The binder covers a patch on a nuclear transport factor 2 family protein from Comamonadaceae, where helix ends, loops and a strand present acidic side chains, glutamines and exposed backbone. The binder is a nanobody, with three loops, CDR1 to CDR3, on a framework. Every structure and effect described here comes from computation, with nothing measured.

Target: MNLEEQLRAERECTRLCNDFAWSVDQCDYDAFVRLFADDGVFERGGQASEGSAAIRSFLDGRPQGRVTRHLCANIRIDMTSAETAVGTCSALMFQAPAESSATPSQPLPVSTPVVVDYVDDYVLTHVGWKFKKRRTMLVFQP

Starting nanobody: QVQLVESGGGLVQVGGSLRLSCVVSGSISSSNGYGWYRQAPGKRREMVADIRGSGSTDYAGSVKGRFTISRDNAKKTSYLQMNNVKPEDTGVYYCRLNGGYNYWGQGTQVTVSS

A model of the two together, with the target as the first chain:
């Protein structure tokens, strides 16, 4: 793999991390599911959602009206071949309950965040780079 | 910018029916969920019904069996069908959309008369 190909792949995998956070926080679950390979796995709290349908079902189970922001940091991507990569990503997750009335003009008070680390496997598919697996490791909670 | 407009409120007799509508403008996902809430004078705003992107619904016990929430994704609209209304159903009804923020409409008044 030449340097230009490596830099492109790292940029695309980094974008997957940011798009994961943005799509879940916007409740754009169609966009969220497309970040994973068709057989991709999302793992959280010892539970695995295997494949697009299971990931969609997990998302549909999220509390209605809960407001979240996942802020990604410390993204590390390591290429393991021309078509595979591994990585880590930390996130701070702020939340407010379903009764909240946050709008762009009326922000909510800041909460104590949850901090997680993601441990990721990536794969290049015919439509671009995707999560093969994303595993969530809880580090701090209130 | 996402905006919600409720309509269909008004005066209805005890035992009657009314259909509320919530039309959304702006960019939204079919995965976004709708909720209907109500507030009577001097009371807290309470959940009445919600519907998820999957079509799954939940209802407050006080309205279960009488009210039905639905959604039409092509029209970006949620409906609340209110049947067999009671005096305690009187209040301002608000639509909520969850899509990164909780977006609220201005509300529509429902008054149940005997």
């Amino acid at each position: 793999m030449n340097l230009e190909e490596q830099l492109r792949a790292e940029r695309e995998c980094t974008r997957l991390c940011n798009d994961f956070a943005w799509s879940v926080d916007q409740c754009d679950y169609d966009a969220f599911v497309r970040l994973f390979a068709d057989d991709g796995v999302f793992e959280r709290g010892g539970q695995a959602s295997e494949g697009s349908a299971a990931i969609r079902s997990f998302l549909d189970g999220r509390p209605q009206g809960r407001v979240t922001r996942h802020l990604c940091a410390n993204i590390r991507i390591d290429m393991t071949s021309a078509e595979t990569a591994v990585g880590t990503c930390s996130a701070l997750m702020f939340q407010a309950p379903a009764e909240s009335s946050a709008t762009p003009s009326q922000p909510l008070p800041v909460s104590t965040p949850v901090v997680v680390d993601y441990v990721d496997d990536y794969v290049l598919t015919h439509v671009g780079w995707k999560f093969k697996k994303r595993r969530t490791m809880l580090v701090f909670q209130p | 910018q996402v905006q919600l407009v409720e309509s269909g409120g008004g005066l209805v007799q005890v035992g009657g029916s009314l259909r509320l509508s919530c039309v959304v403008s702006g960019s939204i996902s079919s995965s976004n969920g709708y909720g209907w809430y109500r507030q009577a004078p001097g009371k807290r705003r309470e959940m009445v019904a919600d519907i998820r992107g999957s079509g799954s619904t939940d209802y407050a016990g006080s309205v279960k069996g009488r009210f039905t929430i639905s959604r039409d994704n092509a029209k970006k609209t949620s409906y609340l069908q209110m049947n067999n209304v009671k005096p305690e159903d009187t209040g301002v009804y608000y639509c909520r959309l969850n899509g990164g923020y909780n977006y609220w409409g201005q509300g529509t008044q429902v008054t149940v008369s005997s």

Numbering is sequential along each chain, without an antibody scheme. Mutations are always in the binder, and the starting design is the first running best.

## Trial 1: G33S and Y101R

G33 in CDR1 grazes target Q64, while Y101 in CDR3 rests on target A102. The prediction for this pair is that binding is up, and both mutations carry forward. S33 hydrogen-bonds to target Q64, whereas R101 only brushes target V67 and Q106. The new hydroxyl is a plausible cause, though the mutations are not separated.

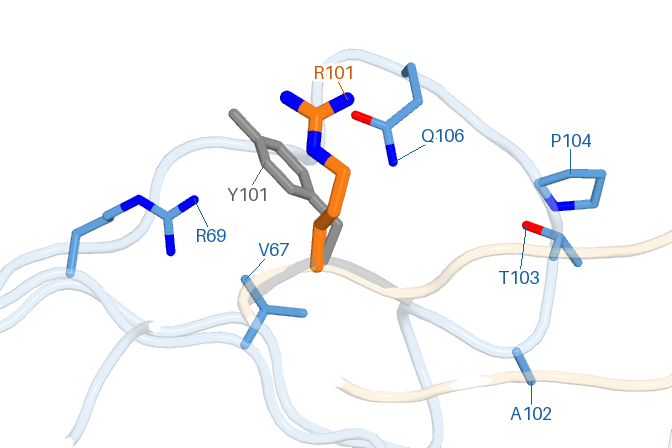
Y101R near target V67, A102 and Q106, with the old side chain gray, the new one orange and target residues blue. Only one of the repeated predictions is pictured each time, with dashes for its possible hydrogen bonds; the discussion ignores those that don't recur across predictions.

## Trial 2: S31P and R96E

S31 in CDR1 lies against target Y29 and hydrogen-bonds to its backbone; R96 in CDR3 skims target Q64 and G65. Under these mutations, predicted affinity goes down sharply. No reliable pose emerges. Proline cannot donate a hydrogen bond, and glutamate brings negative charge toward an acidic patch, so either could be responsible.

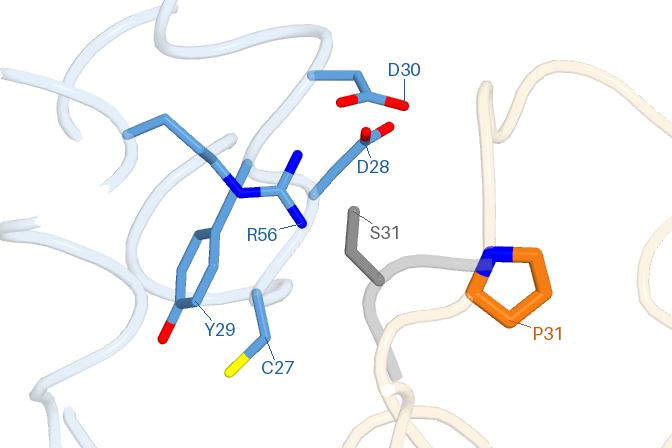
S31P beside target D28, Y29 and D30.

## Trial 3: S33L and R52S

S33 hydrogen-bonds to target Q64. R52 in CDR2 leans on that glutamine and bonds to the backbone of target D60. Against the running best, this variant loses heavily on predicted affinity. Its placement is uncertain, perhaps because leucine lacks a hydroxyl and serine lacks arginine's reach.

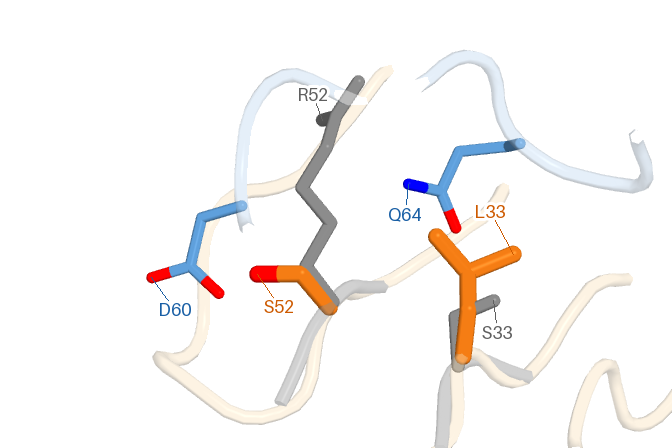
R52S and S33L near target D60 and Q64, with the variant laid onto the earlier pose.

## Trial 4: S31N and N102Q

S31 contacts target Y29, and N102 in CDR3 hydrogen-bonds to target S101 and the G65 backbone. The variant is modelled as by far the weaker binder, with no trustworthy pose. Both side chains stay polar but grow, which may spoil hydrogen-bond geometry at either site.

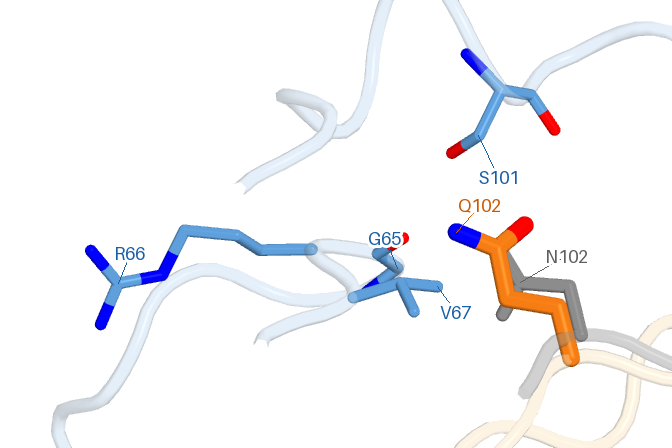
N102Q near target G65 and S101, with the variant laid onto the earlier pose.

## Trial 5: S29E and S31L

S29 in CDR1 lightly touches target C27 and D28, next to where S31 meets target Y29. In the prediction, this variant performs worse than the running best. Neither new residue keeps a stable contact. Glutamate may be repelled by target D28, and leucine's side chain cannot replace serine's hydrogen bonding.

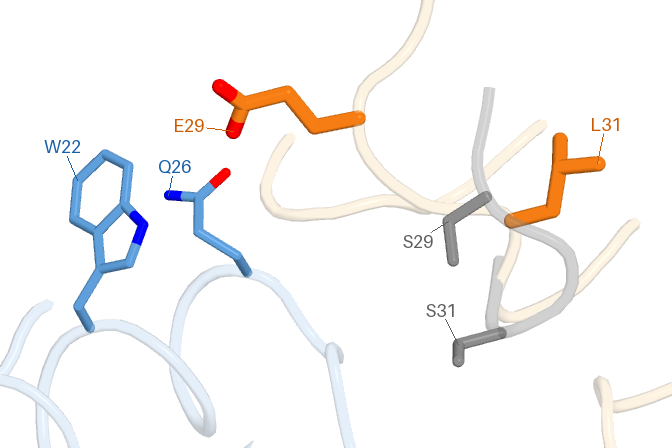
S31L and S29E with target W22 and Q26, the old binder laid onto the new pose.

## Trial 6: R52Y and S54R

In CDR2, R52 contacts target D60 and Q64, and S54 just reaches target D60. Here the computed call is that binding is far down. Without a dependable pose, one can only suspect that a rigid ring at 52 or a long side chain at 54 crowds the site.

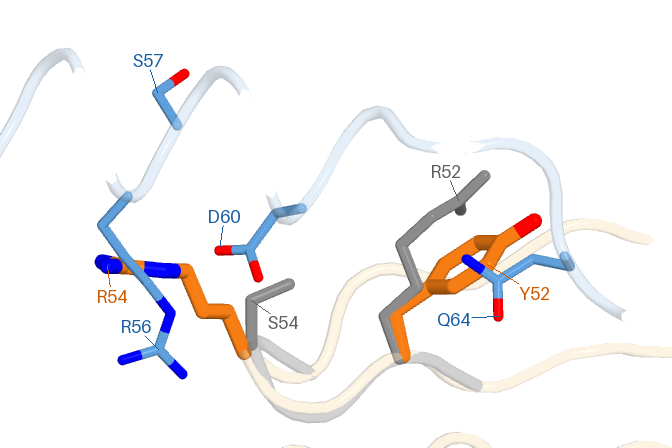
R52Y and S54R near target D60 and Q64, with the variant laid onto the earlier pose.

## Trial 7: S33L

This time only S33, hydrogen-bonded to target Q64, changes. Under S33L, modelled affinity goes down. Leucine still touches the glutamine but loses the bond. Binder D50 also leaves target Q64, and binder N102 releases target G65 and S101, suggesting that greasy bulk here disturbs the surrounding polar contacts.

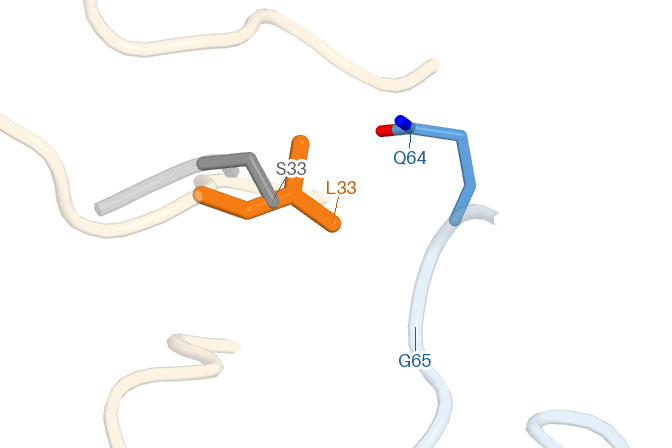
S33L beside target Q64 and G65.

## Trial 8: R52N and G99T

R52 contacts target D60 and Q64, while G99 in CDR3 grazes target Q26 and C27. This variant roughly ties with the running best on predicted affinity and is not kept. N52 preserves both the bond to the target D60 backbone and the packing on Q64, and T99 makes only light contact. Positive charge at 52 therefore seems dispensable in this setting.

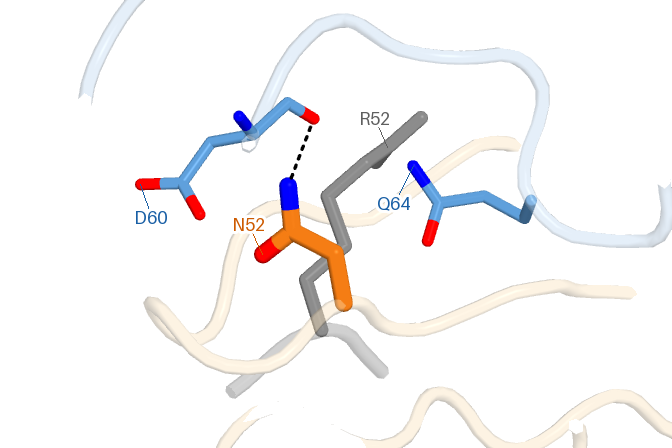
R52N beside target D60 and Q64.

## Trial 9: S29F and D58N

S29 brushes target C27 and D28; D58 in CDR2 has no lasting target contact. The variant is predicted to be the stronger binder, and both mutations carry forward. F29 settles against target D28, while N58 stays out of contact. The ring's broader surface is the likelier explanation, although removing a negative charge could also help.

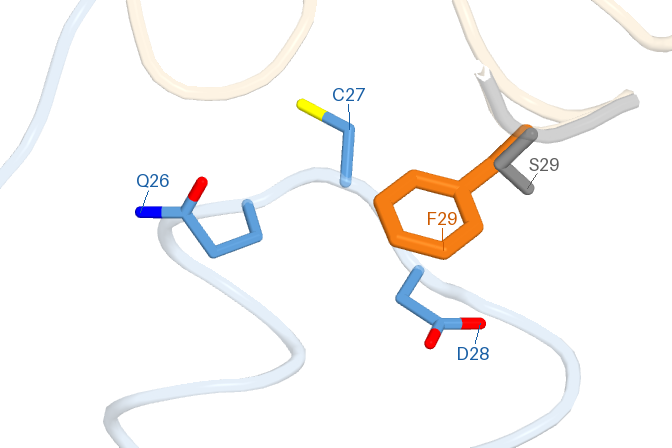
S29F beside target Q26, C27 and D28.

## Trial 10: N98Q

N98 in CDR3 sits against target G65 and hydrogen-bonds to the target R66 backbone. The N98Q variant is computed to perform better than the running best and replaces it. Q98 keeps those contacts, bonds to the target G65 backbone and packs against target C27. Binder N32 regains bonds to the target Q26 and C27 backbone, although framework contacts with target A102 and P104 disappear. One extra methylene apparently lets the amide bridge neighbouring target loops.

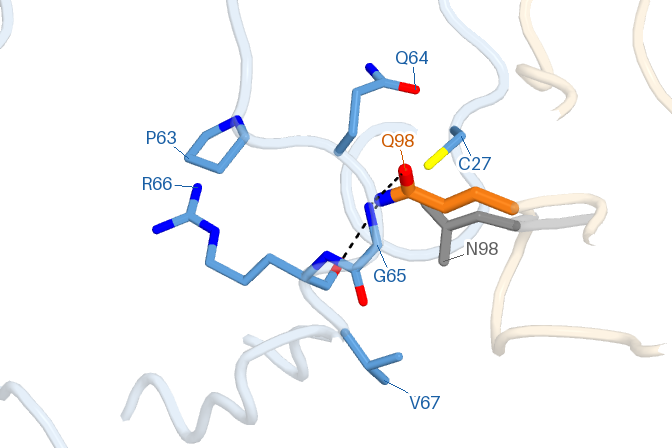
N98Q among target C27, G65 and R66.

## Trial 11: D50M

D50 in CDR2 lies against target Q64. The predicted call for D50M is that binding is down. Methionine still packs there, but binder S33 loses its bond to target Q64, and binder N32 loses those to target Q26 and C27. A longer, nonpolar side chain probably unsettles the adjacent CDR1.

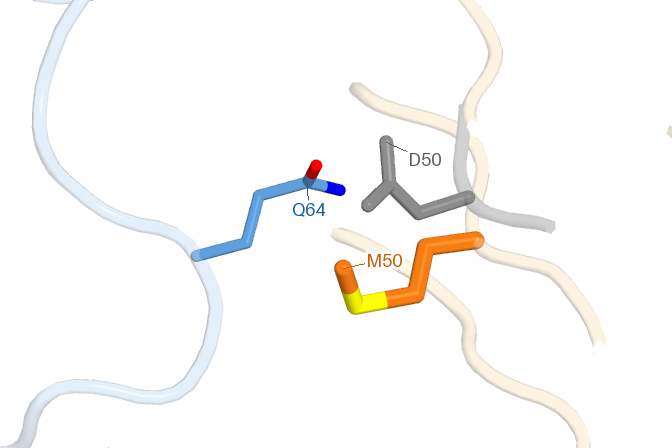
D50M beside target Q64.

## Trial 12: N32G and D50M

N32 in CDR1 hydrogen-bonds to the backbone of target Q26 and C27, and D50 meets target Q64. Under this pair, predicted affinity goes down steeply. M50 retains its packing, G32 hardly reaches target C27, and binder Q98 loses its bonds to target G65 and R66. The drop exceeds that of D50M alone, suggesting an added cost from losing the amide.

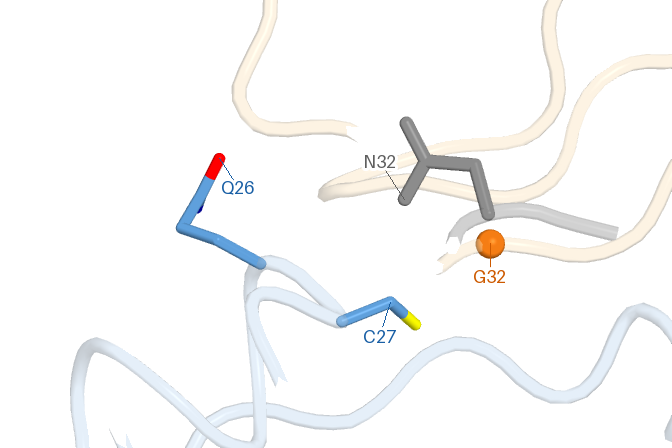
N32G beside target Q26 and C27.

## Trial 13: F29S and D50M

F29 rests on target D28, and D50 on target Q64. Against the running best, this variant loses by a wide margin on modelled affinity. M50 still packs, while S29 hydrogen-bonds to target D28 and CDR1 gains bonds to target D30. Yet the result is poorer than with D50M alone, so these bonds apparently cannot replace the ring.

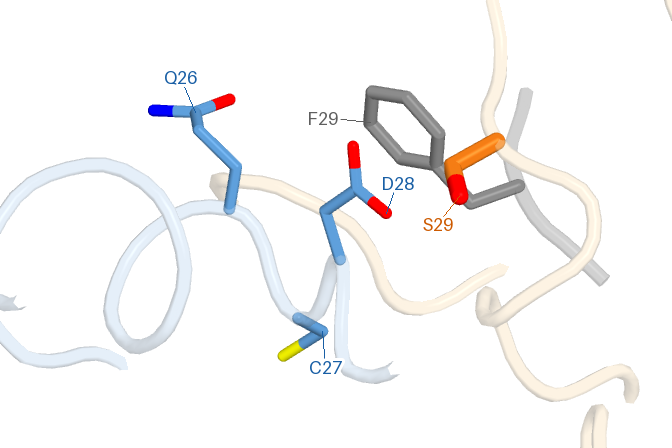
F29S beside target Q26, C27 and D28.

## Trial 14: R96M

In the running best, R96 now hydrogen-bonds to target Q64. The R96M variant is expected to be the weaker binder. Methionine only skims target Q64 and G65, and binder R52 no longer packs on Q64. Length without a charged, hydrogen-bonding tip seems insufficient here.

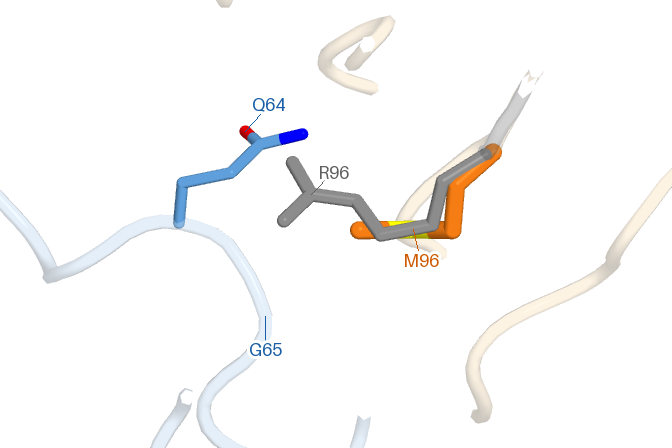
R96M near target Q64 and G65.

## Trial 15: F29S and T57A

F29 covers target D28, whereas T57 in CDR2 has no persistent target contact. In the model, this variant performs far worse than the running best. S29 still touches target D28 and A57 remains out of contact, so the contacts do not explain the size of the drop. Losing the ring fits trial 13, but T57A may contribute.

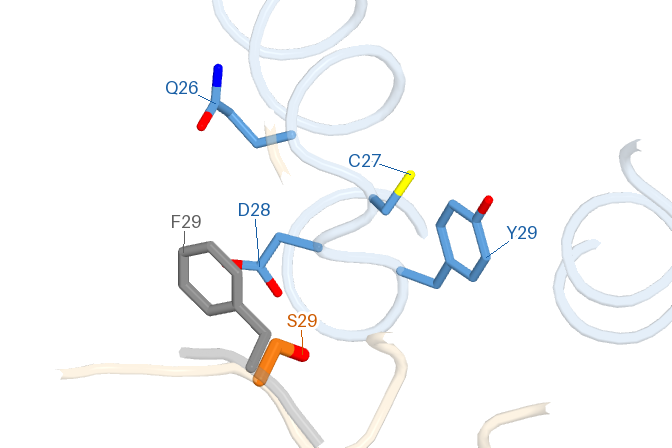
F29S beside target C27, D28 and Y29.

## Trial 16: R52Y and G100R

R52 bonds to the backbone of target D60 and R62 and packs against D60 and Q64. G100 in CDR3 hydrogen-bonds through its backbone to target R69. The computed call is that binding is far down, and no credible pose is found. Tyrosine may fit poorly, or the new arginine may crowd and repel target R69; neither is tested alone.

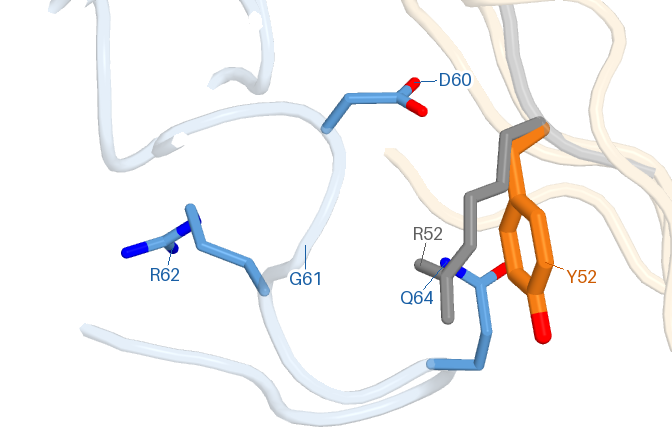
R52Y near target D60, R62 and Q64, with the variant laid onto the earlier pose.

## Trial 17: D50S and R96K

D50 packs against target Q64, and R96 hydrogen-bonds to it. Under these mutations, predicted affinity holds about steady, and the running best stays. S50 now bonds to target Q64, while K96 turns to the target S101 backbone. The serine may compensate by taking over arginine's role.

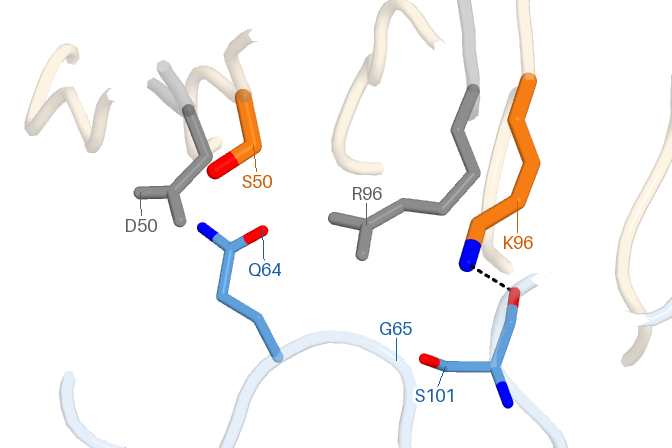
R96K and D50S near target Q64, G65 and S101.

## Trial 18: N32G

N32, bonded to the backbone of target Q26 and C27, now changes alone. Against the running best, N32G loses on predicted affinity. Glycine merely brushes target C27, and binder Q98 gives up its bond to target G65. New contacts around target P63 and Q64 apparently do not make up for the missing amide.

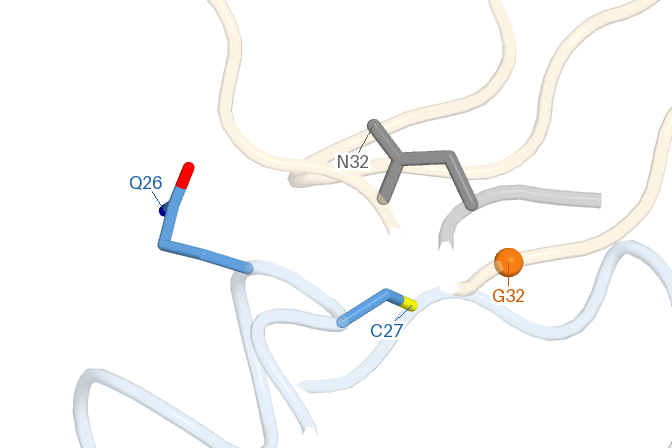
N32G beside target Q26 and C27.

## The overall best

The best design comes from trial 10 and carries S29F, G33S, D58N, N98Q and Y101R. It has a confidently modelled interface and is predicted to bind far better than the start.

Final nanobody: QVQLVESGGGLVQVGGSLRLSCVVSGSIFSSNSYGWYRQAPGKRREMVADIRGSGSTNYAGSVKGRFTISRDNAKKTSYLQMNNVKPEDTGVYYCRLQGGRNYWGQGTQVTVSS

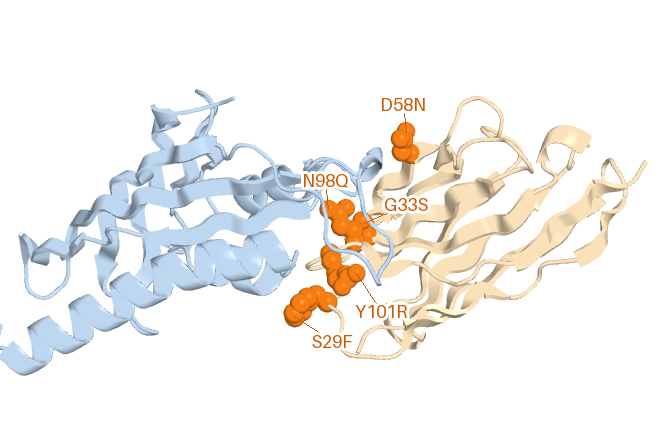
The final complex, with the target pale blue, the binder pale orange and side chains that differ from the start as orange spheres.

## What this target wants

The predictions favor polar side chains that reach the target's exposed backbone. These are asparagine at binder 32 for target Q26 and C27, glutamine at 98 for target G65 and R66, and arginine at 52 for target D60 and R62, where asparagine may also serve.

Around target Q64, they favor serine at binder 33, a small polar residue at 50 and a basic one at 96. Phenylalanine at 29, against target D28, is the favored nonpolar contact. Binder S31, S54, G100 and N102 are worth retaining, although each is changed only alongside another mutation.

The predictions disfavor leucine at 33, methionine at 50 or 96, glycine at 32 and a return to serine at 29. Tyrosine at 52 and glutamate at 29 or 96 are suspect on the evidence of pairs alone.